The starting design is a 114-residue nanobody (VHH) directed at a ProQ/FINO family protein from Escherichia coli. All structures and binding outcomes described here come from computation, and none has been measured.

Target sequence: HEQAPIPVGVDVYDFFFFPGERRHTGPSPVRWVGRFVKGTFPRQPHWTHEFTHNCVEKVKSLFPHLRAESGGFLPLKIGITNDFAAFLTEHPETELTLDEWSCAISCITTRQVYLLRTAVAGIPRYGLDGLPAGQVSECDAQNARRWLAVREKQKLKMKTMQEQTASTEKIER

Starting nanobody sequence: QVQLVESGGGLVQVGGSLRLSCVVSGSNLIISRRGWYRQAPGKRREMVADISSDGRTDYAGSVKGRFTISRDNAKKTSYLQMNNVKPEDTGVYYCRLSFLRSYWGQGTQVTVSS

Predicted complex (target, then binder):
Amino acid sequence: HEQAPIPVGVDVYDFFFFPGERRHTGPSPVRWVGRFVKGTFPRQPHWTHEFTHNCVEKVKSLFPHLRAESGGFLPLKIGITNDFAAFLTEHPETELTLDEWSCAISCITTRQVYLLRTAVAGIPRYGLDGLPAGQVSECDAQNARRWLAVREKQKLKMKTMQEQTASTEKIER
Amino acid sequence: QVQLVESGGGLVQVGGSLRLSCVVSGSNLIISRRGWYRQAPGKRREMVADISSDGRTDYAGSVKGRFTISRDNAKKTSYLQMNNVKPEDTGVYYCRLSFLRSYWGQGTQVTVSS
């Protein structure tokens, strides 16, 4: 809770997913019928911006087959983190931990390009091996469109703040 | 799509050398394990050599000191260097890529002649 702010949109995404929370122990997907009124951030305290950047770069380097030629990640299989956890038990030599994977995936799936890719129902999802494994549901596509709208609103808010700051600096001259 | 293609098989004299190559087409599964297996007619496919994503190797006892497995991730290729070959090395050699499941090549024949 005392951690640095995470990128825009990640807080809201984490609001609907709390793997390892006491009330929701285990990796089961929790239906998003309840919302946190106070909007707490359930991410791990050590997932700083620098740590997250390093984790994302590691996943990019180890999983080039999950990236599109145009850049960014392909839509990922629901449950891909469980597949990675199982992979680690069979490949203990892997130089990527479940914590690092989870950190990277949390960031990757909230990026603009990823949200755009998952905003259309029926688009294929890809498993850990890069083979098709399911599709983007209408529910998930609607959720992605909602996050895109939130991101656009926040982008406009930041642009307005920058313009006000520039005007203030000009006046102070 | 992940597909494996072996090459480099053929006829080799006892005591000679041969290098097998296995190229992956499609996804470059860097964190995979790569291996070589062999099978004589009517017998089980048996492990010959294996190499992990971090480069650790393992060999069947019958080939230790004679065969070397290596990999080149940039070329999506694994290699089996076969030195001092023996008649019992004759068989069809298959490359394997292990990730969440095994992917197998079509096999390449190696025949050791006197």
């Amino acid at each position: 809770h005392e951690q640095a702010p995470i990128p825009v949109g990640v807080d809201v995404y984490d609001f609907f997913f709390f793997p390892g929370e006491r009330r929701h122990t285990g990796p089961s997907p929790v239906r998003w019928v309840g919302r946190f009124v106070k909007g707490t951030f359930p991410r791990q305290p050590h997932w700083t911006h620098e740590f997250t950047h390093n984790c994302v770069e590691k996943v990019k380097s180890l999983f080039p087959h999950l990236r599109a030629e145009s850049g960014g990640f392909l839509p990922l299989k629901i449950g891909i983190t469980n597949d990675f956890a199982a992979f680690l038990t069979e490949h203990p030599e892997t130089e990527l931990t479940l914590d690092e994977w989870s950190c990277a995936i949390s960031c990757i799936t909230t990026r603009q390009v990823y949200l755009l890719r998952t905003a259309v129902a029926g688009i294929p999802r890809y498993g850990l091996d890069g083979l098709p494994a399911g599709q983007v549901s209408e529910c998930d596509a609607q959720n992605a469109r909602r996050w895109l709208a939130v991101r656009e609103k926040q982008k406009l808010k930041m642009k307005t703040m920058q313009e006000q700051t520039a005007s203030t600096e000009k006046i102070e001259r | 799509q992940v597909q494996l293609v072996e090459s480099g098989g053929g006829l080799v004299q006892v005591g000679g050398s041969l290098r097998l190559s296995c190229v992956v087409s499609g996804s470059n599964l860097i964190i995979s394990r790569r291996g070589w297996y062999r099978q004589a007619p009517g017998k089980r496919r048996e492990m010959v050599a294996d190499i992990s994503s971090d480069g650790r190797t393992d060999y069947a006892g019958s080939v230790k000191g004679r065969f070397t497995i290596s990999r080149d991730n940039a070329k999506k290729t694994s290699y089996l260097q076969m030195n001092n070959v023996k008649p019992e090395d004759t068989g069809v050699y298959y490359c394997r890529l292990s990730f969440l499941r095994s992917y197998w090549g079509q096999g390449t024949q190696v025949t050791v002649s006197s």

Residues are numbered sequentially along each chain, without an antibody numbering scheme. In the nanobody's CDR1, Ser27 and Leu29 rest against target His65, and Leu29 also reaches target Asp129. Binder Ile30 meets target Pro64, while binder Ile31 lies on the hydrophobic target residues Leu62, Phe63 and Phe87. Binder Arg33 contacts target His91 and forms a salt bridge with target Glu93, which CDR2 also touches through Ser52 and Asp54.

In CDR3, Phe99 and Leu100 both cover target Phe87 and Leu128. Phe99 additionally contacts target Asp129 and makes a backbone hydrogen bond to target His91. Each variant is built on and compared with the working design, the best one up to that point.

## Variant 1: L29K

Given L29K, the variant is expected to fall far short of the starting design in binding the target. Binder Leu29 lies against target His65 and Asp129, and with lysine there the complex cannot be modelled reliably. Although lysine could in principle pair with the aspartate, the result suggests that the compact nonpolar surface of leucine matters more. Leu29 stays.

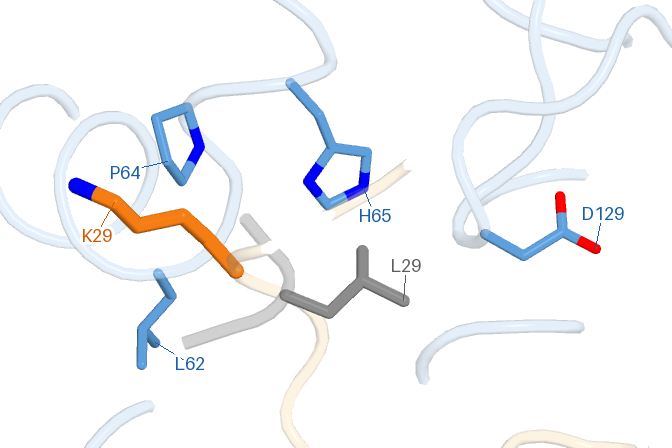
L29K is shown near target Leu62, Pro64, His65 and Asp129, with the old side chain in gray, the new one in orange and target residues in blue. Each close-up shows one of several predicted models, with close polar atoms joined by dashes; some don't hold up in repeat predictions, and the text doesn't count them.

## Variant 2: D54N

Under D54N, interaction with the target is predicted to be favoured. Binder Asp54 sits against target Glu93, placing two negative charges together. Asparagine is similar in size but neutral, and it hydrogen-bonds to target Glu95; binder Ile31 also gains contact with target Thr94. Trading likely repulsion for a hydrogen bond plausibly explains the gain, and D54N enters the working design.

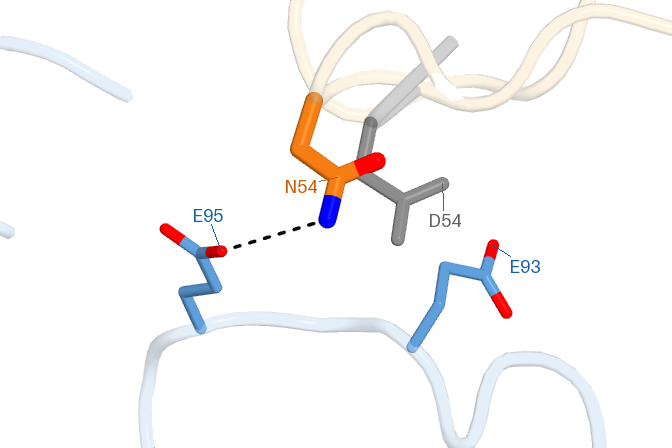
D54N is shown with target Glu93 and Glu95.

## Variant 3: I31G and L100M

If I31G and L100M are tested together, the variant should come out behind the working design in predicted binding. Binder Ile31 covers target Leu62, Phe63, Phe87 and Thr94, whereas glycine only grazes Leu62, Phe87 and His91. At binder position 100, methionine keeps target Leu128 and Asp129 but exchanges Phe87 for Asp83.

New contacts from binder Asn54 to target Glu93 and from binder Phe99 to target Phe63 apparently do not compensate. Both substitutions take cover away from target Phe87, so either could be responsible, and neither is kept.

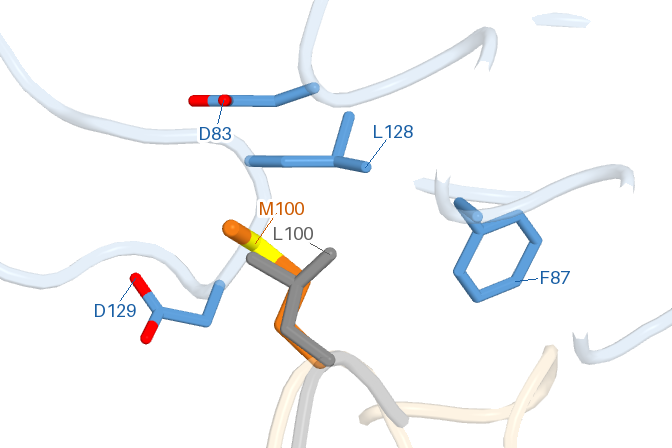
L100M is shown with target Asp83, Phe87, Leu128 and Asp129.

## Variant 4: S52T

What is modelled in this case is S52T, and it appears to enhance binding. Binder residue 52 contacts target Glu93 both before and after. Binder Asn54 now touches that glutamate too, while binder Ile31 loses target Thr94. Threonine retains the hydroxyl and adds a methyl group that may steady CDR2, but the contacts offer no clear explanation. S52T is carried forward.

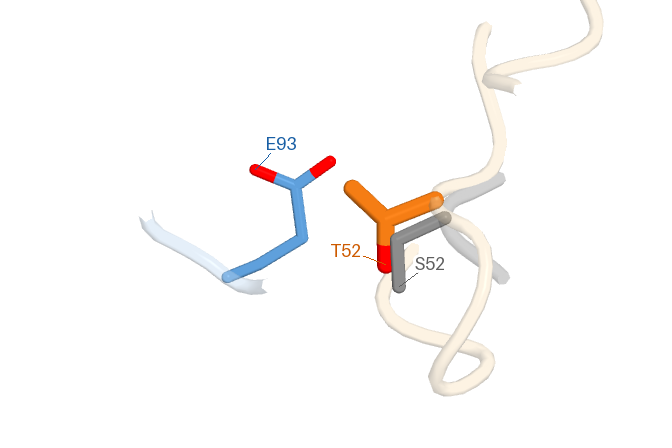
S52T is shown with target Glu93.

## Variant 5: I30Y

The I30Y change is predicted to hurt binding. Like the isoleucine it replaces, binder Tyr30 contacts only target Pro64, so the larger ring finds no additional partner here. Binder Leu100 gains target Asp83, but binder Ser27 loses target His65, which may mean that CDR1 shifts to accommodate the ring. The working design keeps Ile30.

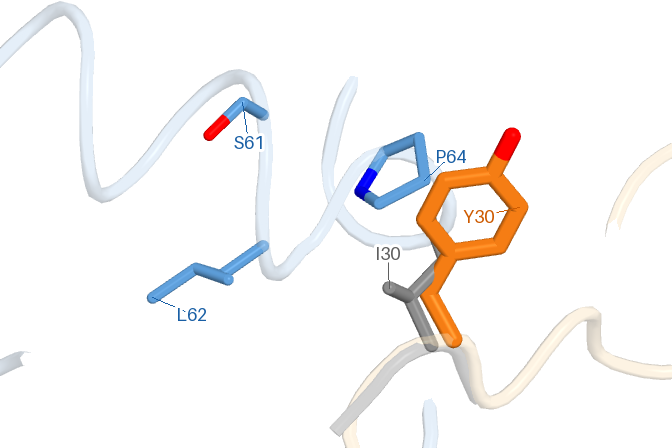
I30Y is shown with target Ser61, Leu62 and Pro64.

## Variant 6: R33M

R33M probably impairs binding, according to the prediction. In the working design, binder Arg33 forms a salt bridge with target Glu93, hydrogen-bonds to the backbone of target Glu90 and lies against target His91. Methionine preserves only a faint contact with His91. It is long and flexible but has neither a charge nor a hydrogen-bond donor, which likely makes it a poor match for this acidic loop. Arg33 is retained.

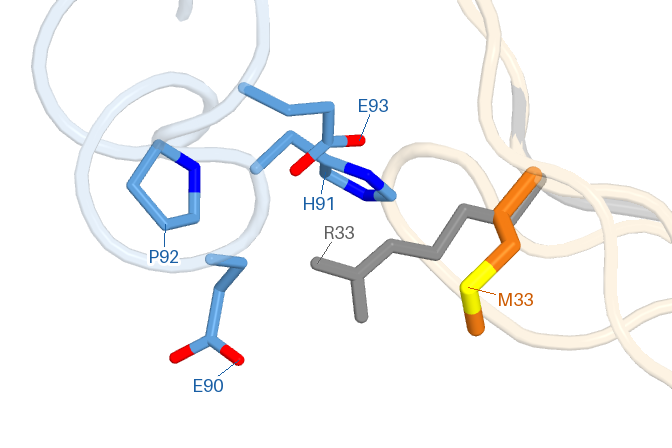
R33M is shown with target Glu90, His91, Pro92 and Glu93.

## Variant 7: I30Y, I31V and R33K

Given I30Y, I31V and R33K, the variant is expected to bind far less well than the working design. No dependable binding arrangement emerges, so new contacts cannot be assigned. The substitutions add bulk beside target Pro64, shorten the side chain on target Leu62, Phe63 and Phe87, and replace the arginine that engages target Glu90, His91 and Glu93. Lysine preserves the charge but lacks arginine's broad hydrogen-bonding group. The individual effects cannot be separated, and all three are dropped.

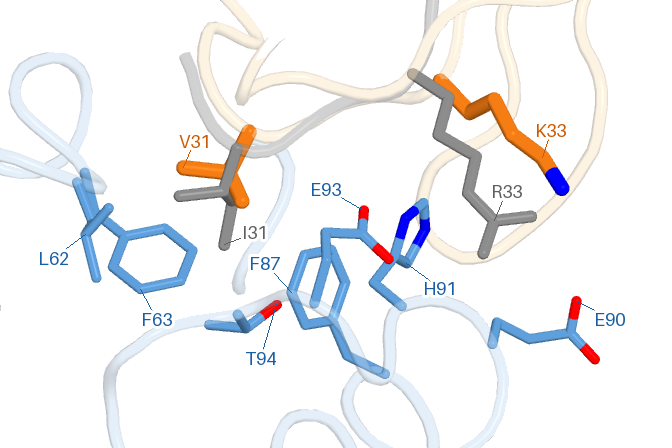
I31V and R33K are shown with target Leu62, Phe63, Phe87, Glu90, His91, Glu93 and Thr94.

## Variant 8: L29D

Under L29D, interaction with the target is predicted to be strongly disfavoured. The leucine's contacts with target His65 and Asp129 give way to a complex too uncertain to interpret. Aspartate might repel Asp129, but lysine also fares badly here, so loss of nonpolar packing is the simpler shared explanation. Binder Leu29 remains.

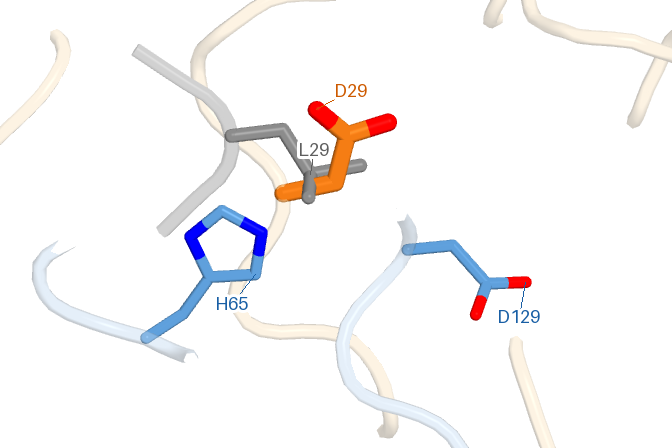
L29D is shown with target His65 and Asp129.

## Variant 9: I31A and S53Y

If I31A and S53Y are combined, the variant should come out ahead of the working design in predicted binding. Binder Ser53 only brushes target Glu93, whereas tyrosine lies across target Leu62, Glu93 and Thr94 and hydrogen-bonds to the backbone of Glu95. Binder Ala31 keeps target Phe87 but gives up Leu62 and Phe63, and binder Phe99 picks up the latter.

The binder also loses a hydrogen bond from Ser27 to the backbone of target Asp129, along with contacts from Arg33 to target His91 and from Asn54 to target Glu93. Alanine may make room for the tyrosine to take over Leu62, although neither substitution is tested alone. Both join the working design.

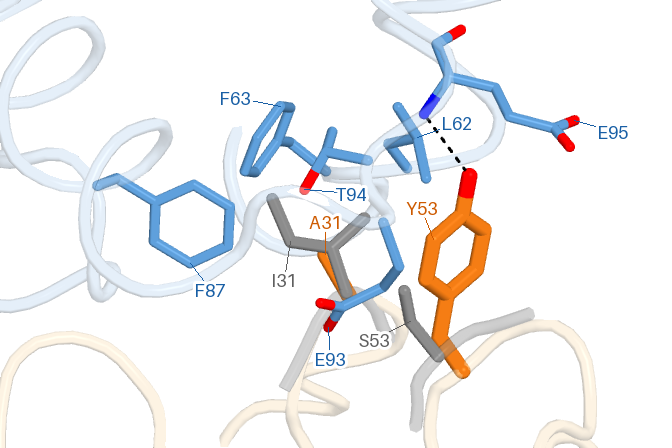
I31A and S53Y are shown with target Leu62, Phe63, Phe87, Glu93, Thr94 and Glu95.

## Variant 10: I30Y, Y53G and S98R

Modelled together, I30Y, Y53G and S98R appear to impair binding. Binder Tyr30 again reaches only target Pro64, and Gly53 keeps none of the tyrosine's contacts with target Leu62, Glu93, Thr94 and Glu95. Binder Arg98 forms a salt bridge with target Glu90, where serine merely skims target His91.

Binder Ser27 trades target His65 for a hydrogen bond to the backbone of Asp129, and binder Leu100 trades target Asp129 for Asp83. Removal of the Tyr53 ring may outweigh the new salt bridge, but I30Y could also contribute. The working design is unchanged.

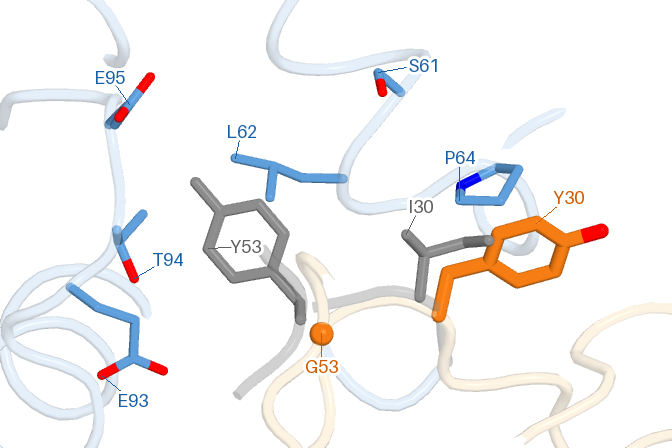
Y53G and I30Y are shown with target Ser61, Leu62, Pro64, Glu93, Thr94 and Glu95.

## Variant 11: S27L

The S27L change is predicted to be roughly neutral for binding. Binder Ser27 touches target His65, while the larger, nonpolar leucine touches target Gly130 instead. Exchanging one contact for another is consistent with little net effect, and the substitution is not adopted at this step.

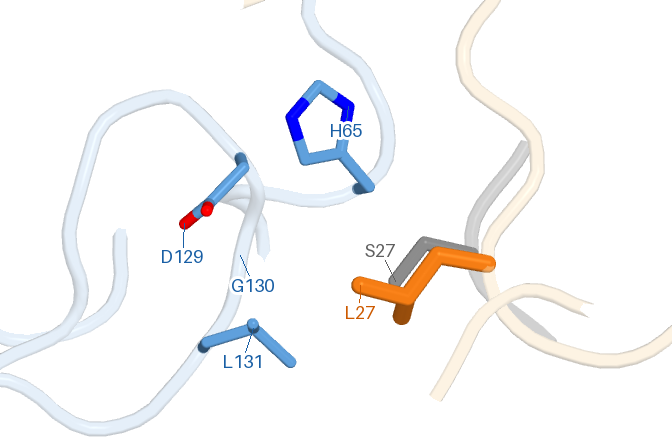
S27L is shown with target His65, Asp129, Gly130 and Leu131.

## Variant 12: S27Y, F99Q and Y103M

Together, S27Y, F99Q and Y103M probably impair binding severely, as the prediction yields no credible complex. Beforehand, binder Ser27 contacts target His65 and binder Tyr103 only grazes target Asp129. Binder Phe99 has a much larger role, spanning target Phe63, Phe87, Leu128 and Asp129. Placing a polar glutamine on this mostly hydrophobic surface is a plausible cause, though it is not isolated. None of the three is kept.

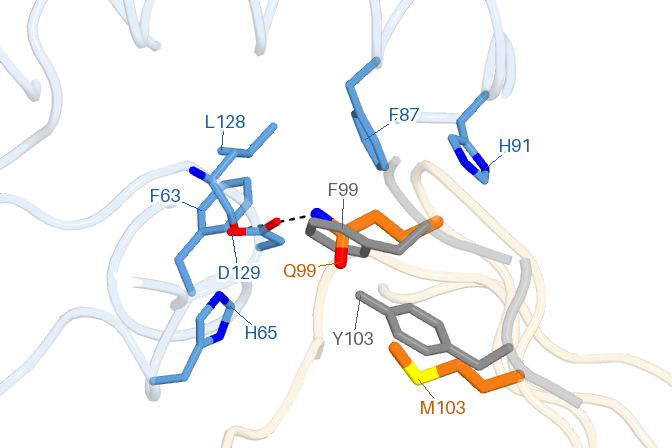
F99Q and Y103M are shown with target Phe63, His65, Phe87, His91, Leu128 and Asp129.

## Variant 13: S27N, L29P and F99L

Given S27N, L29P and F99L, the variant is expected to fall far below the working design in binding. Binder Asn27 leaves target His65 for Gly130, hydrogen-bonding to its backbone. Binder Pro29 retains target His65 but loses Asp129. Binder Leu99 keeps target Phe87, Asp129 and the backbone hydrogen bond to His91, yet no longer reaches Phe63 or Leu128.

Added contacts from binder Arg33 to target His91 and from binder Leu100 to target Asp83 do not rescue the variant. Reduced hydrophobic coverage and proline's constraint on the CDR1 backbone may both matter. The set is discarded.

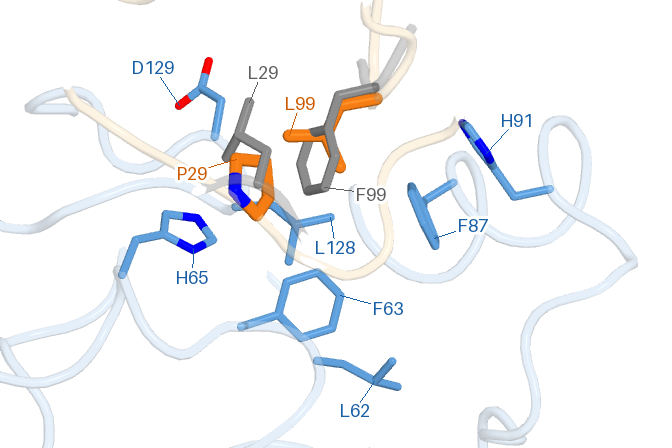
F99L and L29P are shown with target Leu62, Phe63, His65, Phe87, His91, Leu128 and Asp129.

## Variant 14: R33L and Y103M

Under R33L and Y103M, interaction with the target is predicted to be heavily disfavoured, and the nanobody cannot be placed with confidence. Leucine cannot reproduce the salt bridge from binder Arg33 to target Glu93, a loss consistent with the R33M result. Binder Tyr103 has only marginal contact with target Asp129, but Y103M appears in two variants with unresolved complexes and cannot be assumed harmless. Both original residues stay.

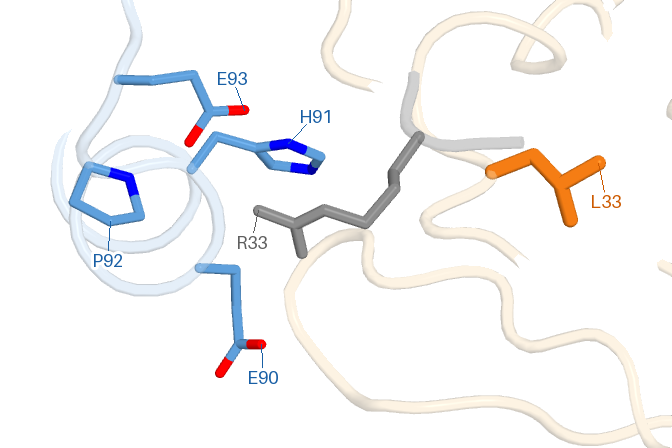
R33L is shown with target Glu90, His91, Pro92 and Glu93.

## Variant 15: A31F and Y53N

If A31F and Y53N are tested together, predicted binding should come out far behind that of the working design. The modelled complex is too uncertain to supply contacts. Phenylalanine may crowd the space where binder Ala31 meets target Phe87, and asparagine is probably too short to match the reach of binder Tyr53 across target Leu62, Glu93, Thr94 and Glu95. The two positions do not seem able to swap large and small side chains in this way, and the pair is rejected.

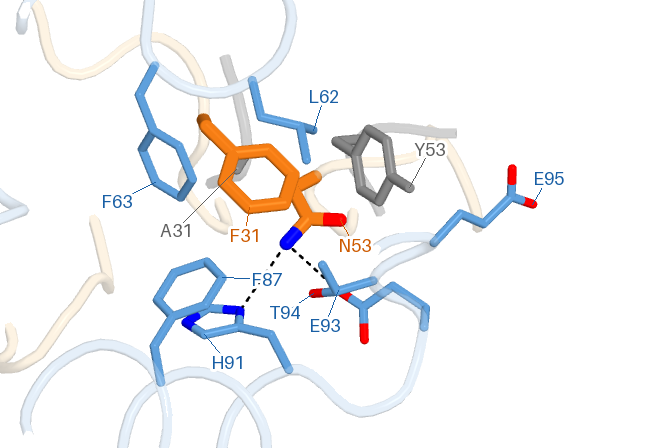
Y53N and A31F are shown with target Leu62, Phe63, Phe87, His91, Glu93, Thr94 and Glu95.

## Variant 16: S27L, I30Y and R56K

The combination modelled here is S27L, I30Y and R56K, and it appears to enhance binding. Binder Leu27 keeps serine's contact with target His65 and adds Gly130. Binder Tyr30 extends beyond target Pro64 to Ser61 and Leu62, laying its ring along the helix. Neither arginine nor lysine at binder position 56 contacts the target consistently.

Binder Asn28 gains target Pro64, and binder Asn54 gains a hydrogen bond to the backbone of target Glu93. Meanwhile binder Leu29 loses target Asp129, and binder Ala31 loses target Phe87. S27L alone is about neutral and I30Y alone is unfavourable in an earlier background, so the benefit seems to depend on context, and a role for R56K cannot be excluded. All three are carried forward.

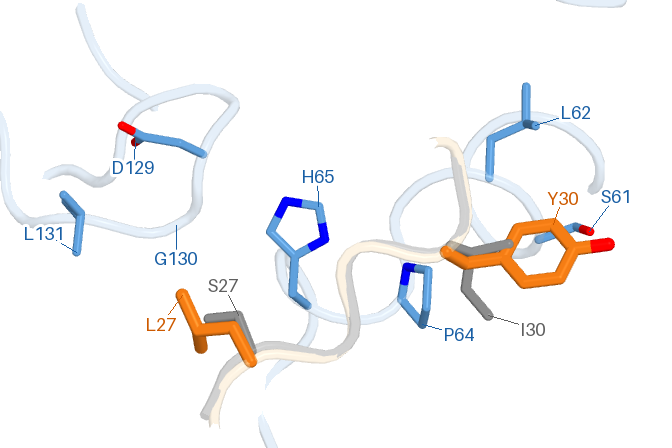
I30Y and S27L are shown with target Ser61, Leu62, Pro64, His65, Asp129, Gly130 and Leu131.

## Variant 17: Y30D

The Y30D change is predicted to hurt binding greatly. In place of the ring's contacts with target Ser61, Leu62 and Pro64, aspartate makes only a glancing contact with Pro64. The binder also loses the contacts from Leu27 to target His65 and from Asn28 to target Pro64, as well as the hydrogen bond from Asn54 to the backbone of target Glu93.

Binder Leu27, Leu29 and Leu100 gain target Leu131, Asp129 and Asp83, respectively, which suggests a shift away from the helix. A short, charged side chain appears ill suited to this largely nonpolar spot, and Tyr30 is retained.

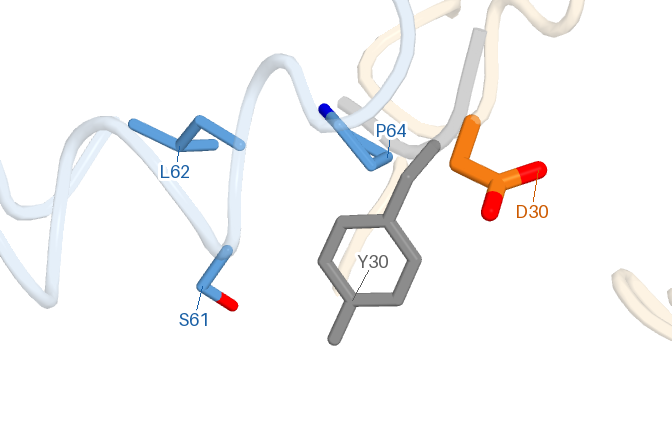
Y30D is shown with target Ser61, Leu62 and Pro64.

## The final design

The best design overall is variant 16, which carries S27L, I30Y, I31A, S52T, S53Y, D54N and R56K. It is predicted to bind far better than the starting design, and its interface is modelled with confidence.

Final nanobody sequence: QVQLVESGGGLVQVGGSLRLSCVVSGLNLYASRRGWYRQAPGKRREMVADITYNGKTDYAGSVKGRFTISRDNAKKTSYLQMNNVKPEDTGVYYCRLSFLRSYWGQGTQVTVSS

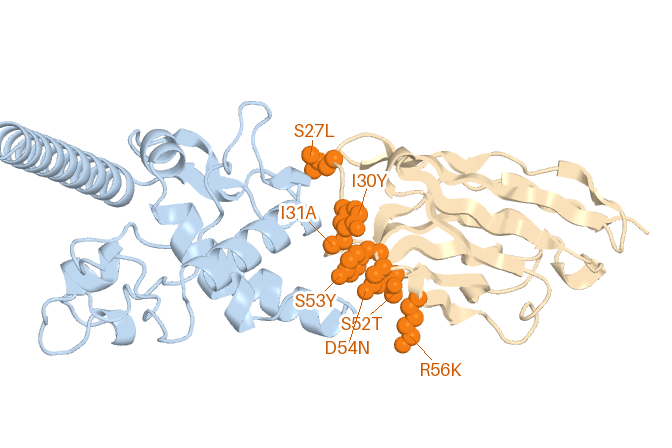
The whole final complex is shown with the target in pale blue, the binder in pale orange and the side chains that differ from the start as orange spheres.

## What the target wants from a binder

On the target's hydrophobic patch of Phe63, Phe87 and Leu128, the predictions favour broad nonpolar coverage, supplied by binder Phe99 and Leu100. Variants that replace either residue fare worse, although each also carries other substitutions.

Along target Ser61 to His65, they favour leucine at binder position 29 and a large, uncharged side chain at 30. Tyrosine there is favoured in the design that also has Leu27 and Lys56, where it reaches beyond target Pro64. Charge of either sign at binder position 29 and aspartate at 30 are best avoided.

At the acidic target loop from Glu90 to Glu95, the predictions favour arginine at binder position 33 for its salt bridge, threonine at 52, and neutral, hydrogen-bonding asparagine at 54. They also favour tyrosine at 53, bridging this loop to target Leu62, paired with a small alanine at 31. They argue against a nonpolar replacement for binder Arg33, an aspartate at 54, and combinations that remove the Tyr53 ring.